Engineer: The site on this clostridial spore coat protein is mostly helical, with greasy side chains interspersed among polar and charged ones. How does a binder cover the first kind while satisfying the second? Ours is an 85-residue minibinder.

Target: MAGNNNLSPHESLELTELLNSNLIVAKKLQANMSMVQDVDLKSYMDRCLTTKKNCIKAIQGFSGANEDNNFQNL

Starting design: PSLSSLRSLARRTFASPSLSKREKLRLLANILGIMADMLIAAVLRYVEAEKKGDKKAKKEAIKEVKAILKSENSVLEMIVEVLAN

Here is the predicted structure of the unmutated complex.
């Protein structure tokens, strides 16, 4: 059983739910990048999205939830 | 709330000696959620400015999108640090 980093199961679920909404926003942003024509903005957004996805993945690993592809398969 | 007030709150939350790990995570996650809503709104403003050919609104929206993205990533890094310690 994976450690919960001193969070209760309820608190871990709440954190996961809040992070889910941020992952959904990141996916929406990525889907909308085709509408971004400014090359410098698109490059900046892409770099930040990569960082965001990596951080969310690390956070999911701490909570003991499905750390692999659960949000990516949604 | 303005982006600068949210950044300030996140920083005070992260650095607080009196908040528990649990309290920090809850507050930082809430701040991140608000920033995510602001990001979508800013991206939509960029898209609308592009459609209208409004160069001033476009430049302002680009600046705002970049600032929100940077702030979100900073808050995410704070959350990772709180969890790791």
């Amino acid at each position: 059983m994976a450690g919960n980093n001193n969070l209760s199961p309820h608190e871990s679920l709440e954190l996961t739910e809040l992070l889910n909404s941020n992952l959904i926003v990141a996916k929406k942003l990525q889907a909308n990048m085709s509408m971004v024509q400014d090359v410098d903005l698109k490059s900046y957004m892409d770099r930040c999205l990569t960082t965001k996805k990596n951080c969310i993945k690390a956070i999911q690993g701490f909570s003991g939830a499905n750390e692999d592809n659960n949000f990516q398969n949604l | 709330p303005s982006l600068s007030s949210l950044r300030s709150l996140a920083r005070r939350t992260f650095a607080s000696p009196s908040l528990s790990k649990r309290e920090k995570l809850r507050l930082l996650a809430n701040i991140l959620g608000i920033m995510a809503d602001m990001l979508i709104a800013a991206v939509l403003r960029y898209v609308e400015a592009e459609k209208k050919g409004d160069k001033k609104a476009k430049k302002e929206a680009i600046k705002e999108v970049k600032a929100i993205l940077k702030s979100e990533n900073s808050v995410l890094e704070m959350i990772v640090e709180v969890l790791a310690n």

Analyst: It starts by laying its second and third helices along the site. Every structure and binding outcome here is a computed prediction, not a measurement.

Engineer: Would K58S with L83E mature affinity?

Analyst: No, predicted affinity erodes. In helix 3, K58 rests against the target's D38, and L83 against its I59 and F62. The variant has no reliable pose, but putting a carboxylate on that hydrophobic patch is a plausible cost.

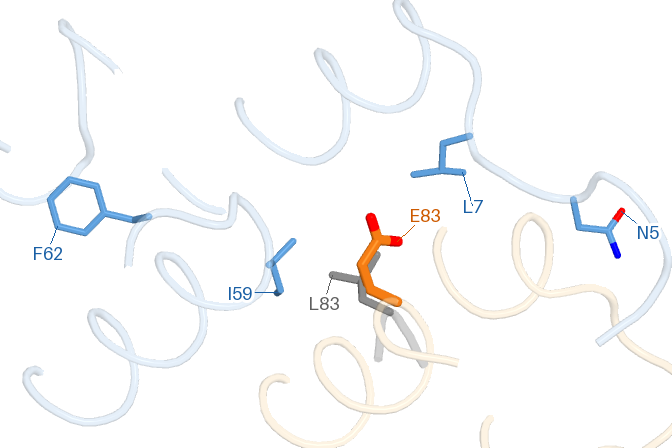
L83E near target I59 and F62, with the old side chain gray, the new one orange and target residues blue. Each close-up shows one of several predicted models, with close polar atoms joined by dashes; the text follows the consensus of the predictions, so the two can differ.

Engineer: How does affinity change with I62K and L69I?

Analyst: Predicted affinity holds steady, so the working design stays. K62 keeps isoleucine's contacts with target D38 and L41 and adds a salt bridge to D38. I69, like leucine, meets target Y44, M45 and C48. Hydrogen bonds from binder Y46, K66 and N73 disappear, perhaps offsetting the bridge.

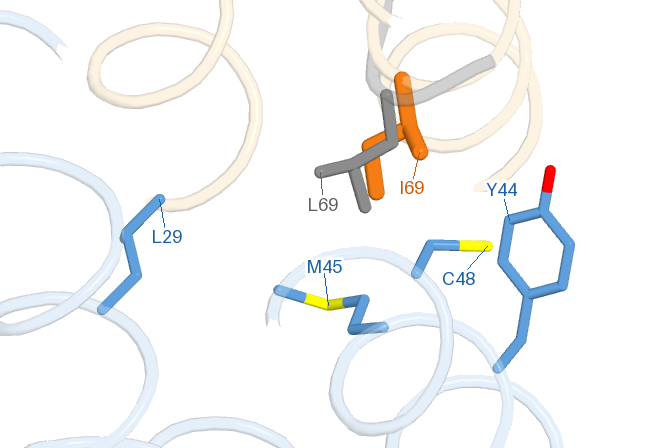
L69I beside target L29, Y44, M45 and C48.

Engineer: What happens when E72F and A84V are introduced?

Analyst: Predicted affinity falls. Binder E72 forms a salt bridge with target K52, which phenylalanine cannot, and A84 sits against target F62, where valine needs more room. With no dependable pose, either could be responsible.

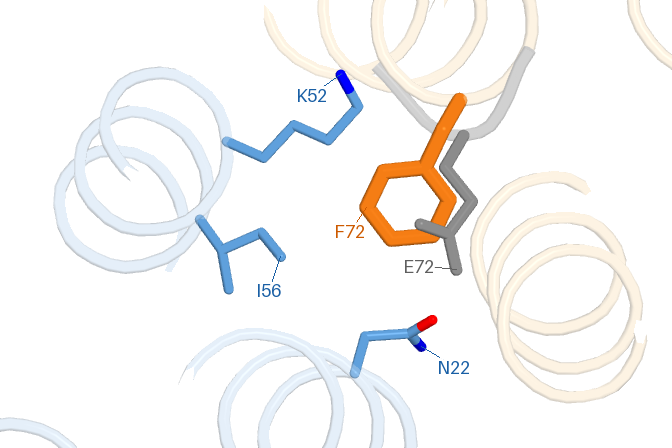
E72F near target N22, K52 and I56.

Engineer: Is Y46F with N73Q better, worse or equivalent?

Analyst: A worse binder, as predicted, and its placement is uncertain. Y46 in helix 2 lies against target V36, D38 and L41 and hydrogen-bonds to the backbone of Q37 and D38. Phenylalanine lacks the hydroxyl for that. N73 bonds to the target's C48 backbone, and glutamine may overreach.

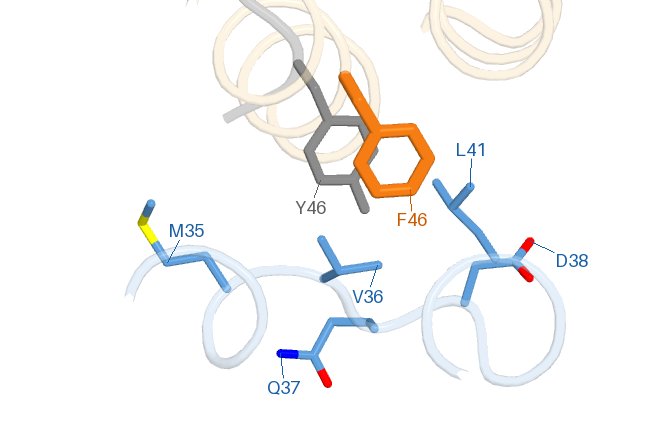
Y46F beside target V36, Q37, D38 and L41.

Engineer: Do K21D and E50L mature affinity?

Analyst: No, they erode it in the prediction, leaving no trustworthy pose. Both are in helix 2, where K21 has no stable target contact and E50 only grazes target Q37 and D38. Those contacts don't explain the loss.

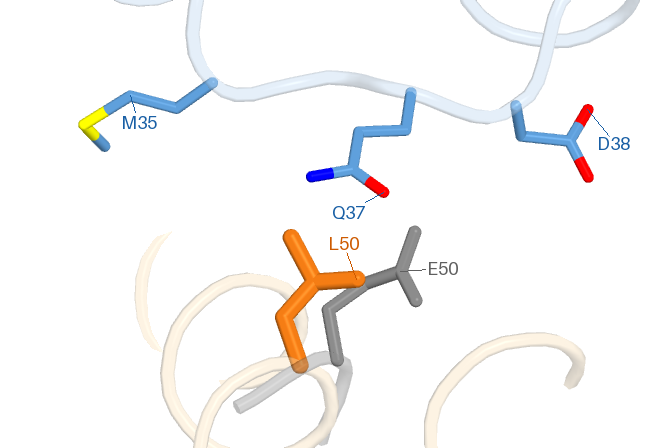
E50L near target Q37 and D38, with the variant overlaid on the earlier pose.

Engineer: Describe the change with E50M and K58P.

Analyst: Predicted affinity falls, and the binder cannot be placed reliably. Both original residues lie near target D38. Proline removes a positive charge there and may disturb helix 3, though methionine's share is unknown.

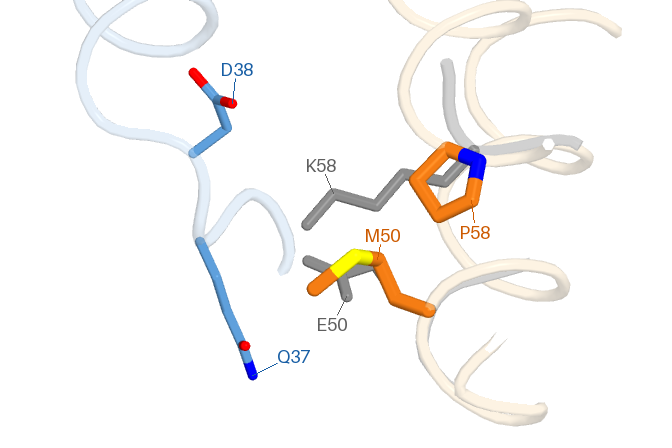
E50M and K58P near target Q37 and D38.

Engineer: What do R22N and E50K do?

Analyst: Affinity is expected to fall, again without a settled pose. Binder R22 lies against target E11, and asparagine is shorter and uncharged. Every variant replacing E50 has now fared worse, but each carries another substitution.

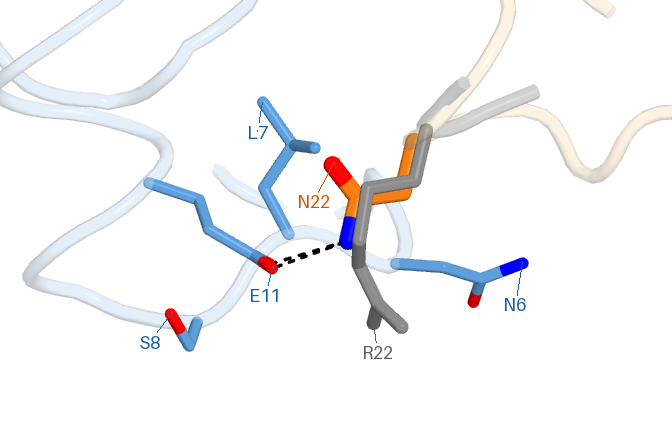
R22N near target N6, L7, S8 and E11.

Engineer: How do you rate V43Q with Y46I?

Analyst: A worse binder in the model, with no convincing pose. Binder V43 skims target L29 and M45, hydrophobic company that may not suit glutamine. Isoleucine at 46 gives up both the ring and the hydroxyl facing the target's loop.

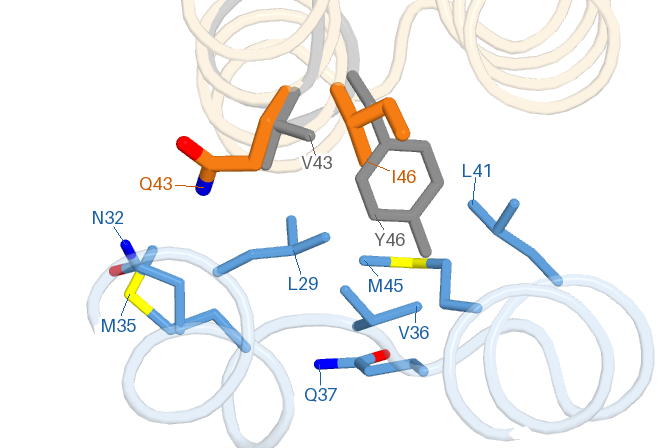
Y46I and V43Q near target L29, V36, Q37, L41 and M45, with the variant overlaid on the earlier pose.

Engineer: Would K21T with Y46F be a maturing change?

Analyst: No, predicted affinity erodes and the pose is unresolved. Since K21 has no steady target contact, suspicion falls on the tyrosine's lost bonds to the Q37 and D38 backbone. That fits the other Y46 variants, though none isolates it.

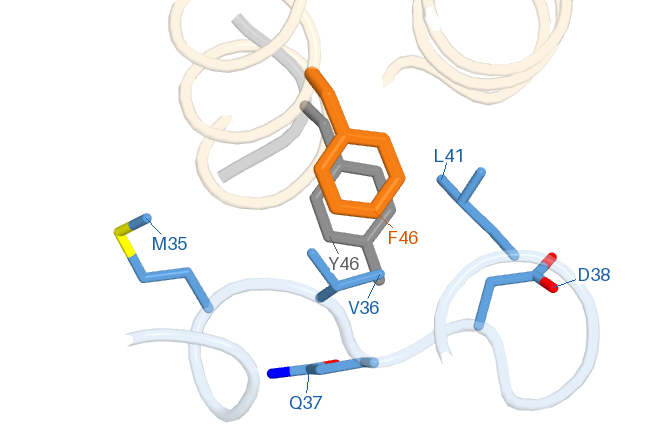
Y46F near target M35, V36, Q37, D38 and L41.

Engineer: How does affinity respond to A84S?

Analyst: Predicted affinity holds steady. Alanine sits against target F62 and serine only brushes it, so this contact at the end of helix 3 seems to matter little. The starting sequence remains the working design.

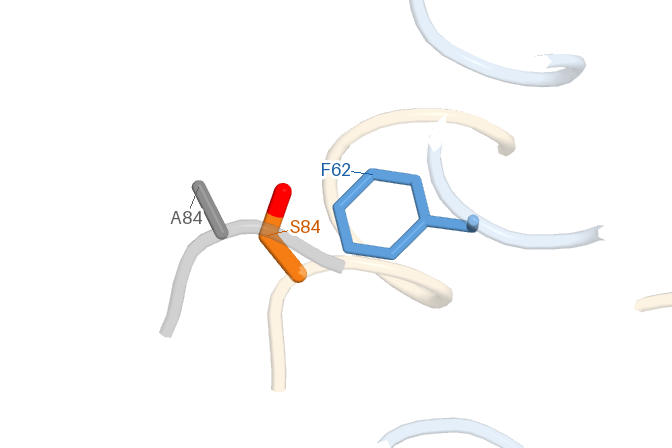
A84S beside target F62.

Engineer: What happens with K21L and L32H?

Analyst: Predicted affinity rises, and this becomes the working design. L21 now reaches target E11. At binder position 32, leucine merely rests on target N22, whereas histidine hydrogen-bonds to it. Satisfying that amide may help, but the credit belongs to the pair.

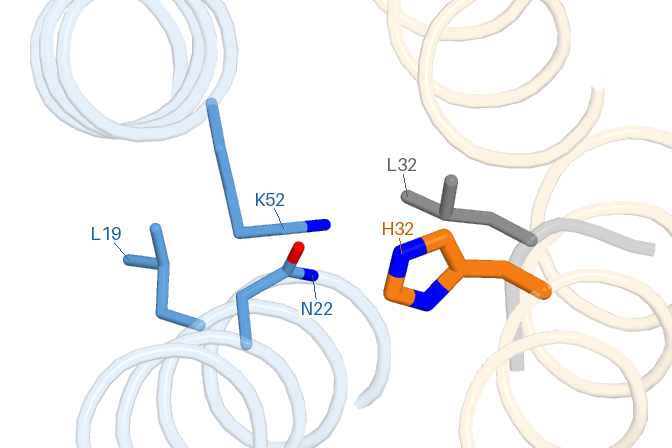
L32H near target L19, N22 and K52.

Engineer: Evaluate A29S with E72Q.

Analyst: A far better binder by prediction, and both are carried forward. Alanine at 29 grazes target L18, and serine grazes S21 too. Q72 replaces the salt bridge to target K52 with a hydrogen bond. Elsewhere, binder K58 gains a salt bridge to D38, R22 bonds to H10 and H32 meets V25, while contacts with target E11 are lost. The binder may be reseating, since the local changes alone hardly explain so large a gain.

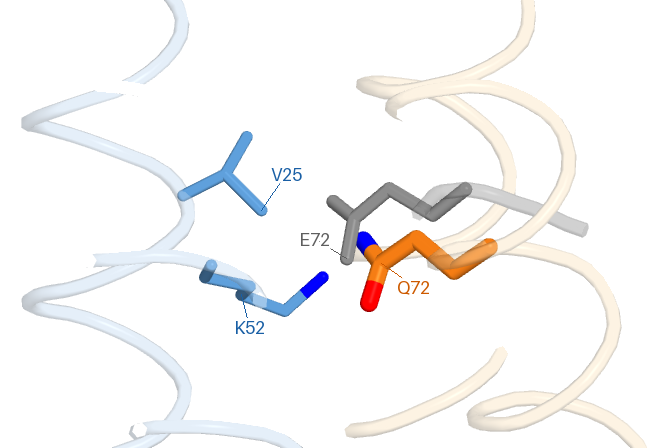
E72Q near target V25 and K52.

Engineer: Is I79Q affinity-maturing?

Analyst: Yes, it matures predicted affinity and joins the working design. Glutamine in helix 3 keeps isoleucine's contact with target L18 and adds a hydrogen bond to N22. Binder S29 also bonds to target S21, although R22 loses H10 and A84 loses F62. This substitution stands alone, so the gain is its own, probably because it serves both a greasy neighbor and a polar one.

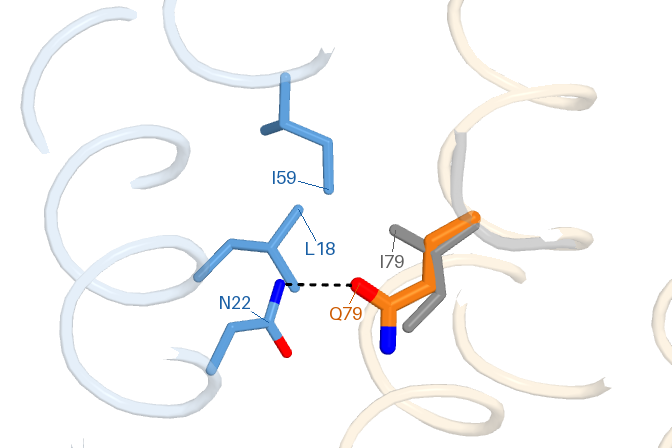
I79Q near target L18, N22 and I59.

Engineer: Describe the effect of H32L with L76M.

Analyst: Predicted affinity holds steady, so neither is kept. L32 loses histidine's bond to target N22 and only skims N22 and V25. M76 retains target K52 and C55 and adds N22 and I56. Broader packing may compensate, or the histidine's bond may be dispensable here.

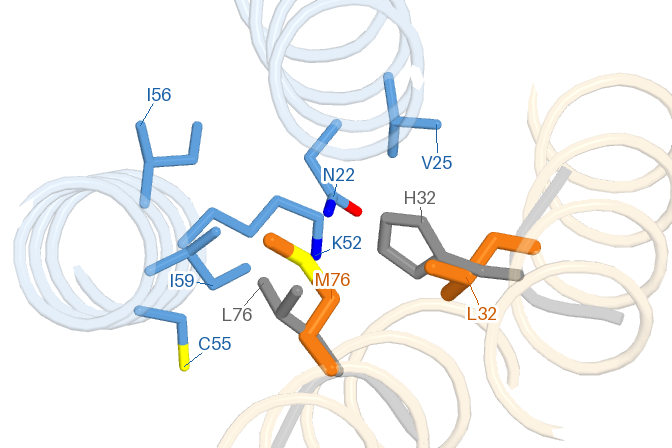
L76M and H32L near target N22, V25, K52, C55 and I56.

Engineer: What happens with L39A?

Analyst: Affinity is predicted to hold steady, and the working design is unchanged. This helix 2 leucine has only glancing contact with target L29 and N32, and alanine still brushes N32. The extra bulk apparently contributes little.

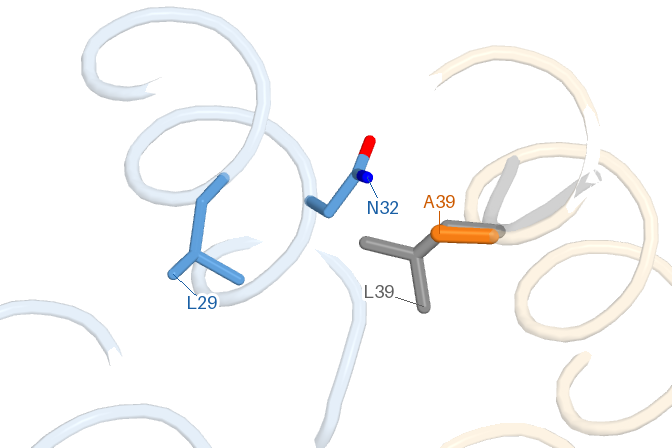
L39A near target L29 and N32.

Engineer: Are L25Y and I62E together better, worse or equivalent?

Analyst: A far worse binder is predicted. Y25 extends leucine's contact with target L18 to L15 and I59 and bonds to N22. E62 still meets target L41, but brings negative charge close to D38, and binder Y46 loses its bonds to that loop. Repulsion would fit the tolerance of lysine at 62, though the bulky tyrosine could also be responsible.

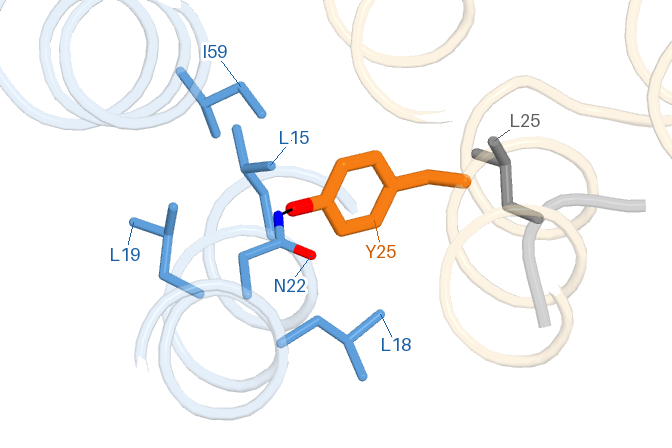
L25Y among target L15, L18, L19, N22 and I59.

Engineer: Would D37K with V43A mature affinity?

Analyst: No, predicted affinity erodes sharply. Binder D37 grazes target K28, and V43 now packs against target N32 and M35. Neither replacement keeps a steady contact, and the bond from binder S29 to target S21 disappears. Alanine may leave a gap and lysine may be repelled by K28, but the effects can't be separated.

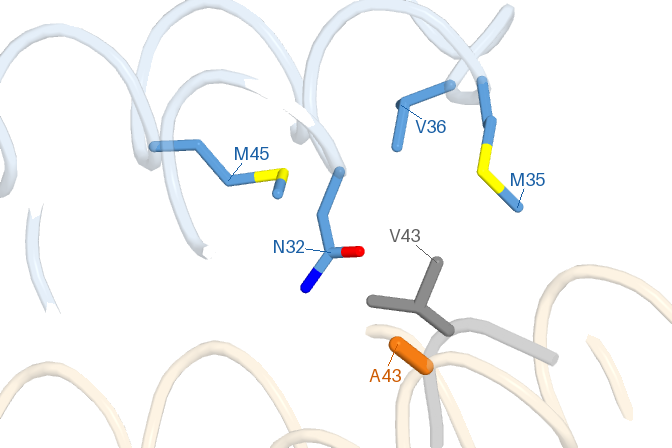
V43A near target N32, M35, V36 and M45.

Engineer: Which design is best overall?

Analyst: The one carrying K21L, A29S, L32H, E72Q and I79Q. It is predicted to bind far better than the start, with a confidently modelled interface.

Final design: PSLSSLRSLARRTFASPSLSLREKLRLLSNIHGIMADMLIAAVLRYVEAEKKGDKKAKKEAIKEVKAILKSQNSVLEMQVEVLAN

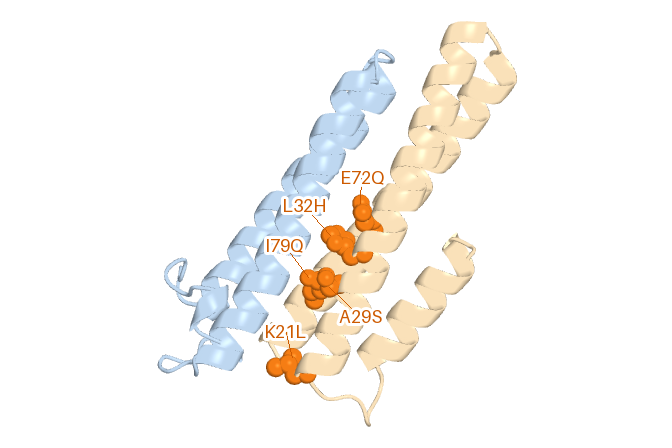
The final complex, with the target pale blue, the binder pale orange and side chains that differ from the start as orange spheres.

Engineer: So what does this target want from a binder?

Analyst: The predictions favor hydrophobic packing interspersed with neutral hydrogen-bonding groups. Binder V43 covers target M35, I62 and V65 cover L41, L69 meets Y44, M45 and C48, and L76, V80 and L83 follow the stretch from C55 to F62. On the polar side, they favor Q79 and H32 facing target N22, S29 facing S21 and Q72 facing K52, with Q79 the only one supported in isolation. They also favor keeping Y46 and N73 bonded to target backbone, and K58 paired with D38.

Binder positions 39 and 84 tolerate alanine and serine respectively. The things to avoid, all inferred from paired substitutions, are acid at 62 or 83, lysine at 37, proline at 58, phenylalanine at 72, shrinking V43, and replacing Y46 or E50.